The target is small ribosomal subunit protein bS6 from Alphaproteobacteria.

Target sequence: MSKYESVYIARQDFSTAQVEALNEKLNETLVGLGATVAKTEYWGLRSLTYRVKKNRKGHYTLFQIDADKDAIAEYERQMRFNEDVLRQMTVKVDAFEEEQSAILRNRDERGSRGPRRSGPRQ

Starting nanobody, numbered sequentially rather than by an antibody scheme: QLQLVESGGGLVQAGGSMRLSCAASGTDFILIMGWHRQAPGKQRELVAKIAFGGAYYDDSVKGRFTISRDNTKNTVYLQMNSLKVEDTAVYYCAARVDLLNRETYWGQGTQVTVSS

Structure prediction before any mutation:
């Protein structure tokens, strides 16, 4: 069992509710592979460096995951074929930070979309 | 254009401490920052990286080195304690900007020399 941080980008045309539903489904996928999702942190709708499948923006979400490497490899394989996922990256870490990610600290005056810090469901 | 500038290297006695800094310019956000090192005659190897909220360390530096990041300045630090002669290397800052650009950006490197 190792610790991983995974970020993925969902299609621009999802609502926040649709992103939540996708995150719940991805959580179930990870649990079904034997993983534990320690944290889900929504980073909001953000501009992309370049257009991906006609998207100029995408919904970023962080997962902090406890899993073995085989579970992560299979999760990444499934993400490559998920039509709602534009990109993802998973990185092994030694420990998780307890603090809110810096990216959210920089956004917190954005209005109603961002201030719901209780958004991460457990 | 993303530029990475390392500083803080130099000569230090074994058992001593040193802090490296790497300032990034040319972008608003960097997804992952880290440090690699290359000793003479060896391949460049990962020392530490800091992702979104967690850090990873090579086994050879765990407990001695600490990576940290100041996202308000797009700067990553490597605090190196209990330095050993085998830590002697050129230390390179590395960054990955976002999920779409898979390219790793490198600094020019800073020399760290640990004398016995």
């Amino acid at each position: 069992m190792s610790k991983y941080e995974s970020v993925y980008i969902a299609r621009q045309d999802f609502s926040t509710a649709q992103v939540e539903a996708l995150n719940e489904k991805l959580n179930e996928t990870l649990v079904g592979l034997g993983a534990t999702v320690a944290k889900t942190e929504y980073w909001g709708l953000r501009s992309l460096t370049y257009r991906v499948k006609k998207n100029r923006k995408g919904h970023y979400t962080l997962f902090q995951i406890d899993a073995d490497k085989d579970a992560i490899a299979e999760y990444e394989r499934q993400m490559r074929f998920n039509e709602d996922v534009l990109r993802q990256m998973t990185v092994k870490v030694d420990a998780f930070e307890e603090e809110q990610s810096a990216i959210l600290r920089n956004r917190d005056e954005r209005g109603s979309r961002g201030p719901r810090r209780s958004g991460p469901r457990q | 254009q993303l530029q990475l500038v390392e500083s803080g290297g130099g000569l230090v006695q074994a058992g001593g401490s040193m802090r490296l800094s790497c300032a990034a310019s040319g972008t608003d956000f960097i997804l992952i920052m880290g440090w690699h090192r290359q000793a003479p005659g060896k391949q460049r190897e990962l020392v530490a990286k800091i992702a979104f909220g967690g850090a990873y360390y090579d086994d050879s530096v765990k407990g001695r080195f600490t990576i940290s990041r100041d996202n308000t300045k797009n700067t990553v630090y490597l605090q190196m304690n209990s330095l050993k002669v085998e830590d002697t290397a050129v230390y390179y800052c590395a960054a990955r900007v976002d999920l779409l650009n898979r390219e790793t950006y490198w600094g020019q490197g800073t020399q760290v020399t640990v004398s016995s």

All structures and outcomes here come from comparing computed models, and none has been measured.

## Variant 1: Gly54Ser and Ala55Thr

In the binder's CDR2 loop, the backbones of Gly54 and Ala55 hydrogen-bond to target Glu5 and Asp94, respectively. Together, Gly54Ser and Ala55Thr likely leave complex formation unaffected. Ser54 hydrogen-bonds to target Glu5, Ala95 and Glu97 and rests against Val93 and Phe96, but binder residues 52 and 53 lose their backbone bonds to Glu5. Gains and losses may cancel, and the starting design remains the current lead.

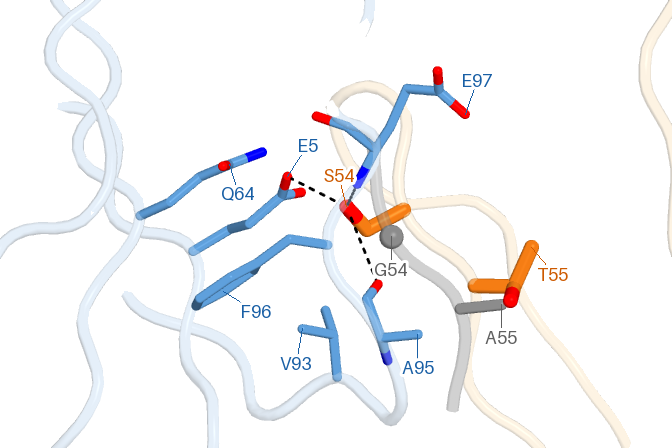
Gly54Ser and Ala55Thr near target Glu5, Val93 and Phe96, with old side chains gray, new ones orange and target residues blue. In every panel, a dashed line is a polar contact in that particular model; the description keeps to bonds found in a majority of the models.

## Variant 2: Ala55Thr

Ala55, which pairs with the backbone of target Asp94, now changes alone. The Ala55Thr variant is predicted to bind more tightly and becomes the current lead. The backbone pairing extends to target Ala95, and binder Phe52 reaches target Val91, although a few contacts elsewhere lapse. Beta-branched threonine may favor an extended backbone suited to this pairing, a benefit that Ser54 apparently offsets.

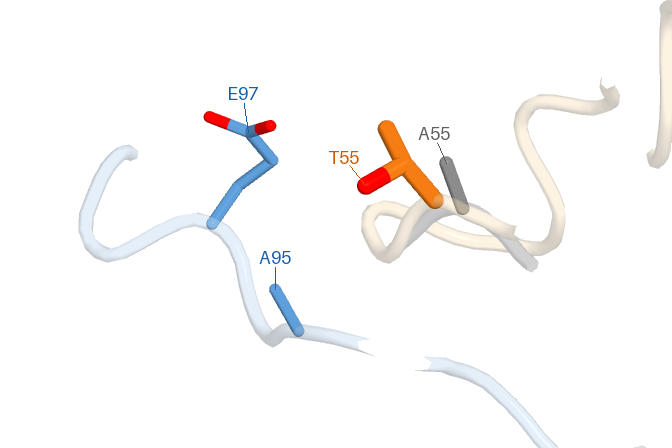
Ala55Thr beside target Ala95 and Glu97.

## Variant 3: Ile32Phe and Gly54Ser

Ile32 in CDR1 only grazes target Met89 and Val91, while the Gly54 backbone bonds to target Glu5. Ile32Phe with Gly54Ser produces much weaker predicted binding, and neither is kept. Phe32 presses on Met89 and Ser54 bonds to Glu5, but binder Phe52 loses its Met89 contact and its Glu5 bond. Since only Phe32 distinguishes this design from variant 1, its ring probably adds a penalty, perhaps by crowding Phe52.

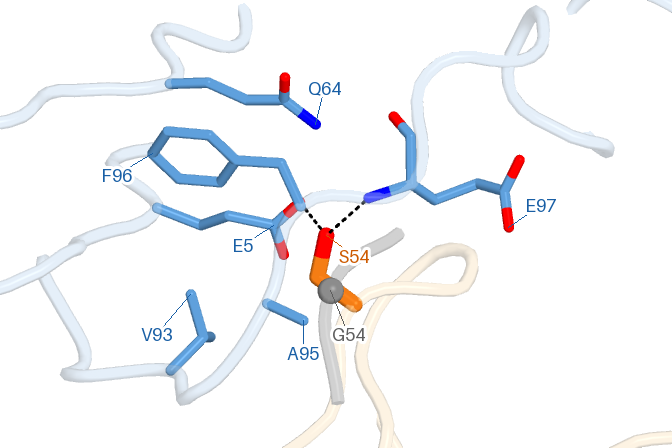
Gly54Ser among target Glu5, Val93, Phe96 and Glu97.

## Variant 4: Leu31Val

Leu31 in CDR1 lightly brushes target Trp43. Shortening it through Leu31Val likely has little effect on complex formation. Val31 makes no lasting target contact, which suggests that the leucine contributes little here. The current lead stands.

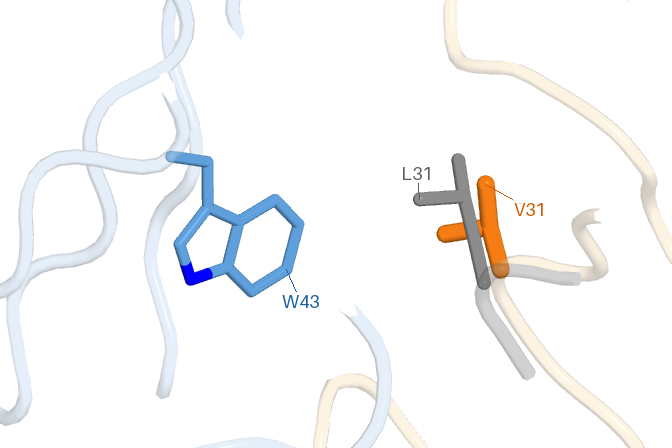
Leu31Val with target Trp43.

## Variant 5: Arg102Asp

Arg102Asp reverses the charge of a CDR3 residue that has no stable contact with the target. The resulting binder is predicted to bind about as tightly as the current lead, which stays unchanged. Asp102 also finds no partner, so the position may lie too far from the target for its charge to matter much.

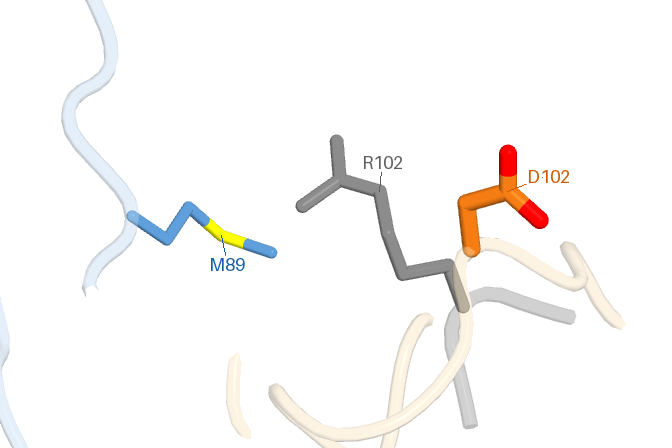
Arg102Asp with target Met89.

## Variant 6: Phe52Asn

Binder Phe52 in CDR2 lies against target Glu5, Val7, Trp43, Leu62, Met89 and Val91, and its backbone bonds to Glu5. Phe52Asn produces far weaker predicted binding and is set aside. Asn52 keeps the backbone bond but packs only against Trp43. A small polar amide probably cannot cover this largely nonpolar patch, even with binder Leu31 and Ile32 now touching Met89.

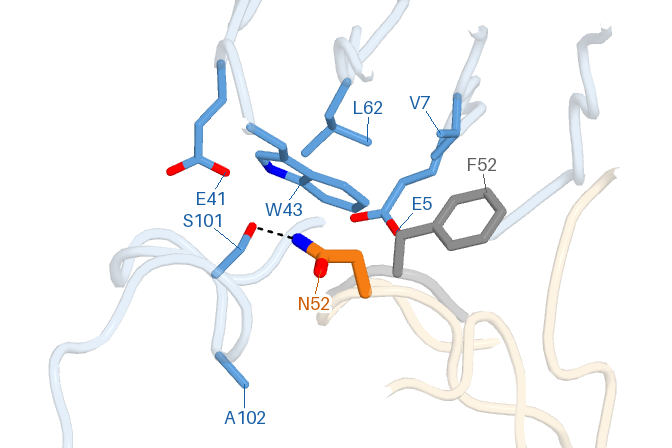
Phe52Asn among target Glu5, Val7, Trp43 and Leu62.

## Variant 7: Arg96Leu and Arg102Asp

Neither of these CDR3 arginines holds a steady target contact in the current lead. Arg96Leu with Arg102Asp likely favors complex formation, and both are carried forward. Leu96 settles against target Met89, binder Phe29 gains contact with target Arg46, and Asp102 remains free. Because Arg102Asp alone is neutral, the gain probably comes from leucine, a good nonpolar match for methionine.

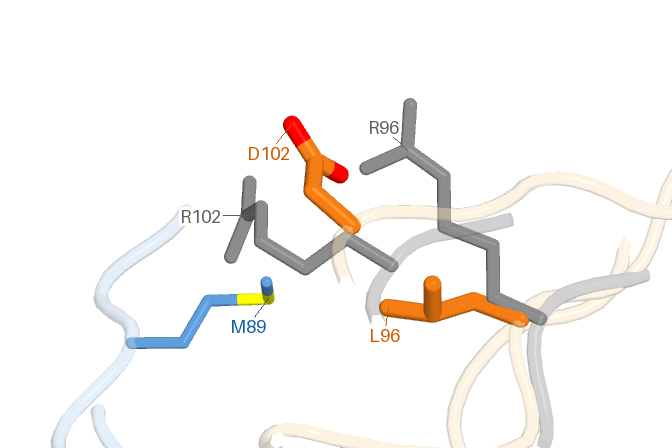
Arg96Leu and Arg102Asp with target Met89.

## Variant 8: Phe52Tyr and Leu99Trp

Binder Phe52 covers the nonpolar patch, and Leu99 in CDR3 touches target Val7, Ile9 and Met89. With Phe52Tyr and Leu99Trp, the nanobody is predicted to bind far more loosely, so the current lead is retained. Trp99 adds target Tyr60 and Arg87, but Tyr52 loses target Ser6, Met89 and Val91, and binder Phe29 leaves target Arg46 and Ile103. The added bulk may unseat the loops, though the two effects cannot be separated.

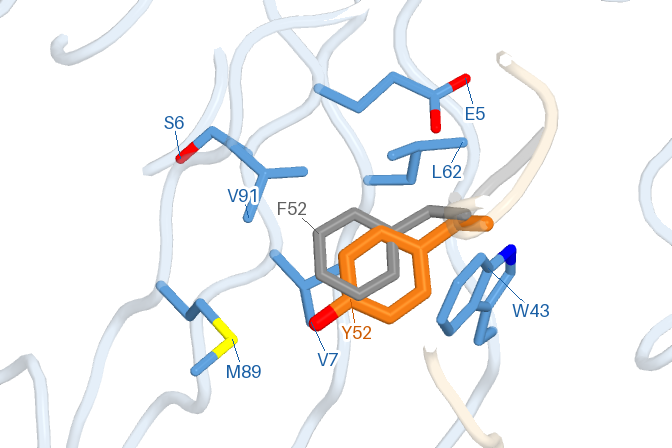
Phe52Tyr among target Val7, Trp43, Leu62, Met89 and Val91.

## Variant 9: Phe29Met and Phe52Glu

Phe29 in CDR1 contacts target Arg46, Tyr60 and Ile103, while binder Phe52 occupies its patch beside target Glu5. Phe29Met with Phe52Glu produces much weaker predicted binding, and both are dropped. The complex cannot be modelled with confidence, so no new contacts can be assigned. A carboxylate among nonpolar residues and near Glu5 is plausibly costly, but Met29 may also contribute.

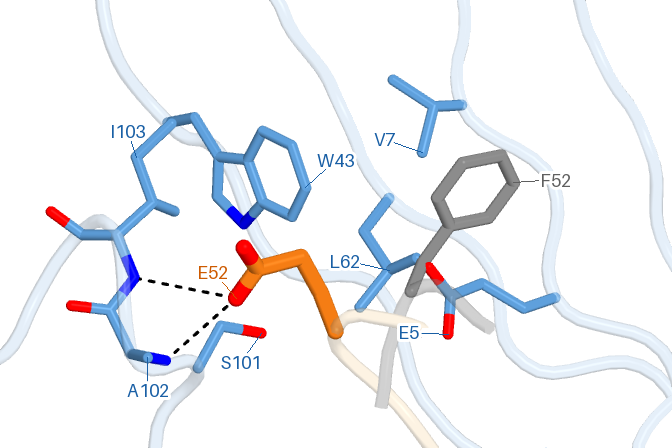
Phe52Glu with target Glu5, Val7, Trp43 and Leu62.

## Variant 10: Gly53Ser and Leu100Phe

The backbone of binder Gly53 bonds to target Glu5 and Glu97. Leu100 in CDR3 touches target Leu48, Thr49, Tyr50, Val52 and Arg87, with a backbone bond to Tyr50. Gly53Ser with Leu100Phe likely favors complex formation, and this variant becomes the current lead.

Ser53 keeps only the Glu5 bond. Phe100 trades Thr49 and Tyr50 for target Ile9 and Leu86, and binder Leu99 gains contact with Arg87. The ring may fill this hydrophobic site more completely, although neither substitution is tested alone.

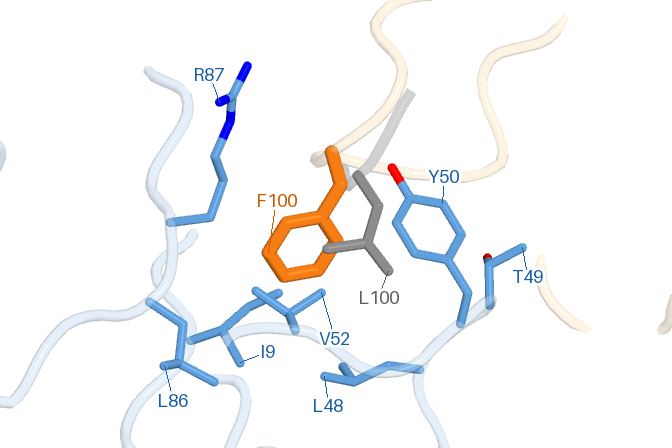
Leu100Phe among target Ile9, Leu48, Val52, Leu86 and Arg87.

## Variant 11: Thr55Ser

Thr55Ser removes a methyl group from the binder residue paired with target Asp94 and Ala95. The variant is expected to bind about as tightly as the current lead, which keeps threonine. Ser55 preserves both backbone bonds. Beta branching therefore seems unnecessary, and a small hydroxyl-bearing side chain may be enough.

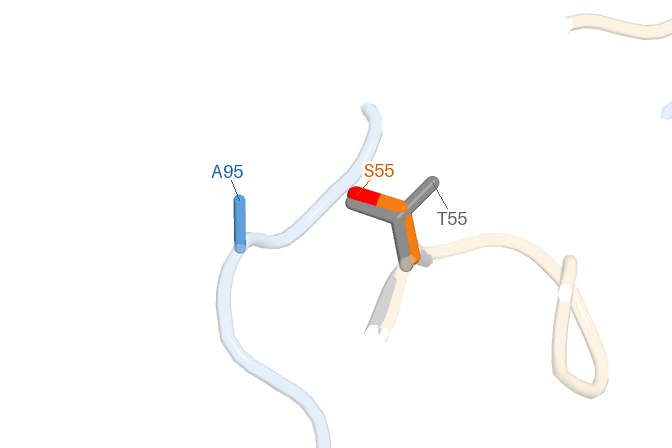
Thr55Ser beside target Ala95.

## Variant 12: Tyr56Arg and Tyr57Arg

In CDR2, Tyr56 skims target Lys92, Val93 and Asp94, and the Tyr57 backbone bonds to Asp94. Tyr56Arg with Tyr57Arg produces essentially unaltered predicted binding and is not adopted. Arg57 retains the backbone bond. Arg56 forms a salt bridge with Asp94 but also approaches the positive Lys92, so repulsion may offset attraction.

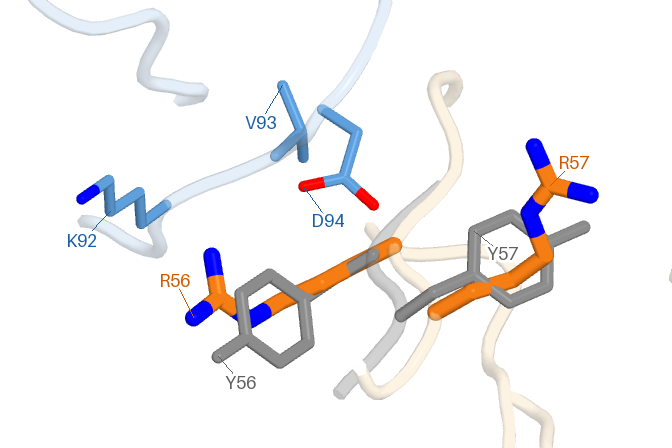
Tyr56Arg and Tyr57Arg along target Lys92, Val93 and Asp94.

## Variant 13: Tyr56Phe

Tyr56Phe removes the hydroxyl from the binder ring that skims target residues 92 to 94. It likely leaves complex formation unaffected, and tyrosine stays. Phe56 rests on target Val93, a contact that may be too peripheral to add much.

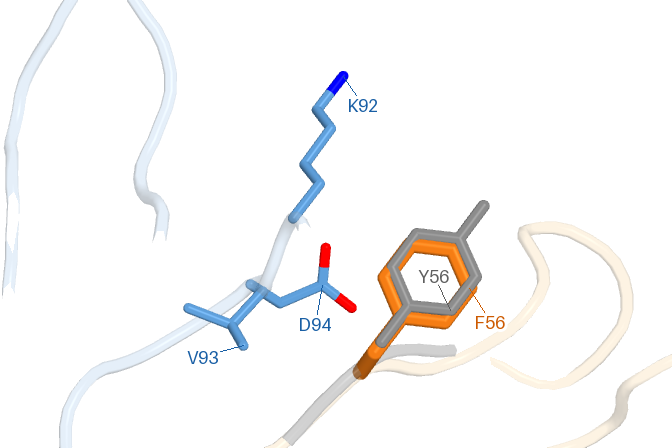
Tyr56Phe beside target Lys92, Val93 and Asp94.

## Variant 14: Ser53Ile and Gly54Ala

Binder Ser53 and Gly54 both bond to target Glu5 through their backbones. With Ser53Ile and Gly54Ala, modelled binding is about as tight as that of the current lead, which is kept. Both bonds survive, Ile53 meets target Leu62 and Ser101, and Ala54 meets target Val93. Binder Thr55, however, loses its bond to target Ala95, perhaps cancelling the extra packing.

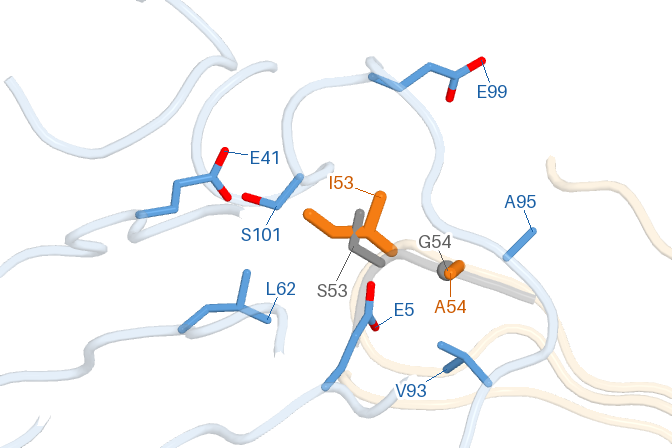
Ser53Ile and Gly54Ala near target Glu5, Leu62, Val93 and Ser101.

## Variant 15: Ser53Lys and Thr55Trp

Both binder residues engage the target through their backbones, Ser53 with Glu5 and Thr55 with Asp94 and Ala95. Ser53Lys with Thr55Trp produces weaker predicted binding and is set aside. The backbone bonds persist, Trp55 leans on Ala95, and Lys53 gains contacts that include a salt bridge with target Glu41. These gains do not explain the decline. Repulsion between Lys53 and nearby target Lys39, or the cost of confining large side chains, might.

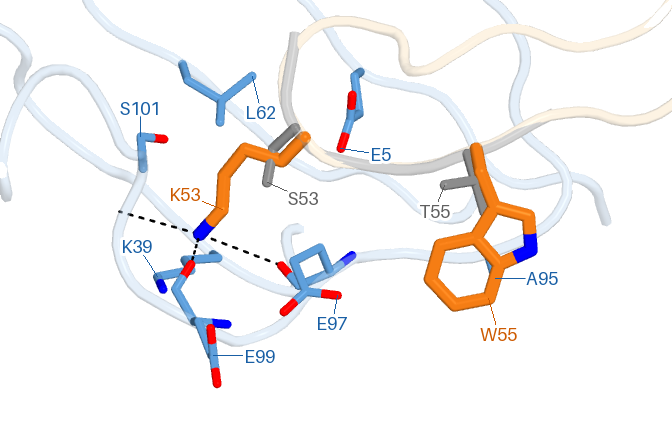
Ser53Lys and Thr55Trp near target Glu5, Lys39, Leu62 and Ala95.

## Variant 16: Lys49Thr and Phe100Gly

Lys49 in CDR2 makes only glancing contact with target Val91 and Lys92, whereas binder Phe100 sits among target Ile9, Leu48, Val52, Leu86 and Arg87. Lys49Thr with Phe100Gly likely disfavors complex formation, and neither is kept. Thr49 has no stable partner, and Gly100 offers only a backbone bond to target Tyr50. CDR2 also loses bonds to target Glu5 and Ala95. Removing the ring is a plausible cause, but an effect of Thr49 cannot be excluded.

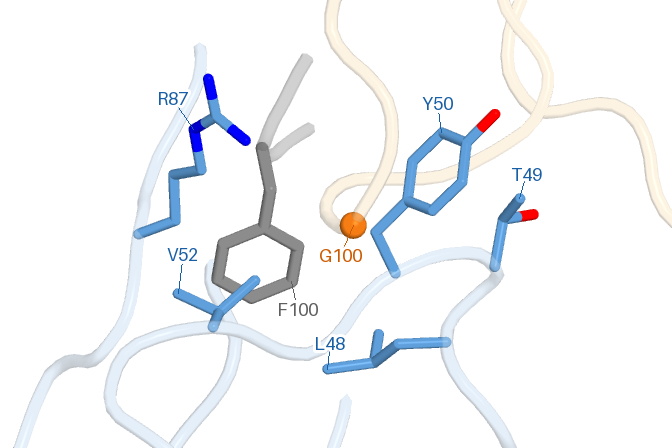
Phe100Gly near target Leu48, Tyr50, Val52 and Arg87, with the old binder superimposed on the new pose.

## What the target wants from a binder

The best design overall is variant 10, which carries Gly53Ser, Ala55Thr, Arg96Leu, Leu100Phe and Arg102Asp. Its predicted binding is far better than that of the starting design, and its interface is modelled with moderate confidence.

Final sequence: QLQLVESGGGLVQAGGSMRLSCAASGTDFILIMGWHRQAPGKQRELVAKIAFSGTYYDDSVKGRFTISRDNTKNTVYLQMNSLKVEDTAVYYCAALVDLFNDETYWGQGTQVTVSS

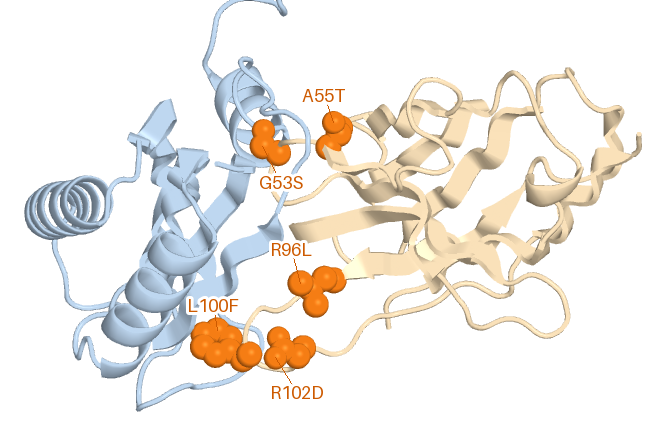
The final complex, with the target pale blue, the binder pale orange and side chains that differ from the start as orange spheres.

The predictions favor a binder that covers the target's nonpolar strand surface with well-fitted hydrophobic side chains. Phenylalanine at binder position 52 appears central, spanning target Val7, Trp43, Leu62, Met89 and Val91, and every variant that replaces it fares far worse. In CDR3, the favored arrangement places Leu96 on target Met89, Leu99 on Val7 and Ile9, and Phe100 by Leu48 and Leu86. Binder Phe29 adds an aromatic contact with target Arg46, Tyr60 and Ile103.

Polar recognition comes largely from the CDR2 backbone, which bonds to target Glu5 through residues 52 to 54 and to target Asp94 and Ala95 through residue 55. Serine at 53, glycine at 54 and threonine or serine at 55 suit this geometry, and Ile53 with Ala54 is tolerated. Binder Lys62 and Asp98, neither varied here, add links to target Asp94 and Thr49, respectively. Binder positions 31, 56, 57 and 102 seem indifferent to the substitutions tried.

The predictions argue against a small polar residue at binder position 52 and probably against phenylalanine at 32 or serine at 54. On evidence from paired substitutions only, they also discourage a charge at 52, extra bulk at 52 and 99, Lys53 with Trp55, and loss of the side chain at 100. Added contacts appear to offer little when they disturb the seating of Phe52 or the backbone bonds around it.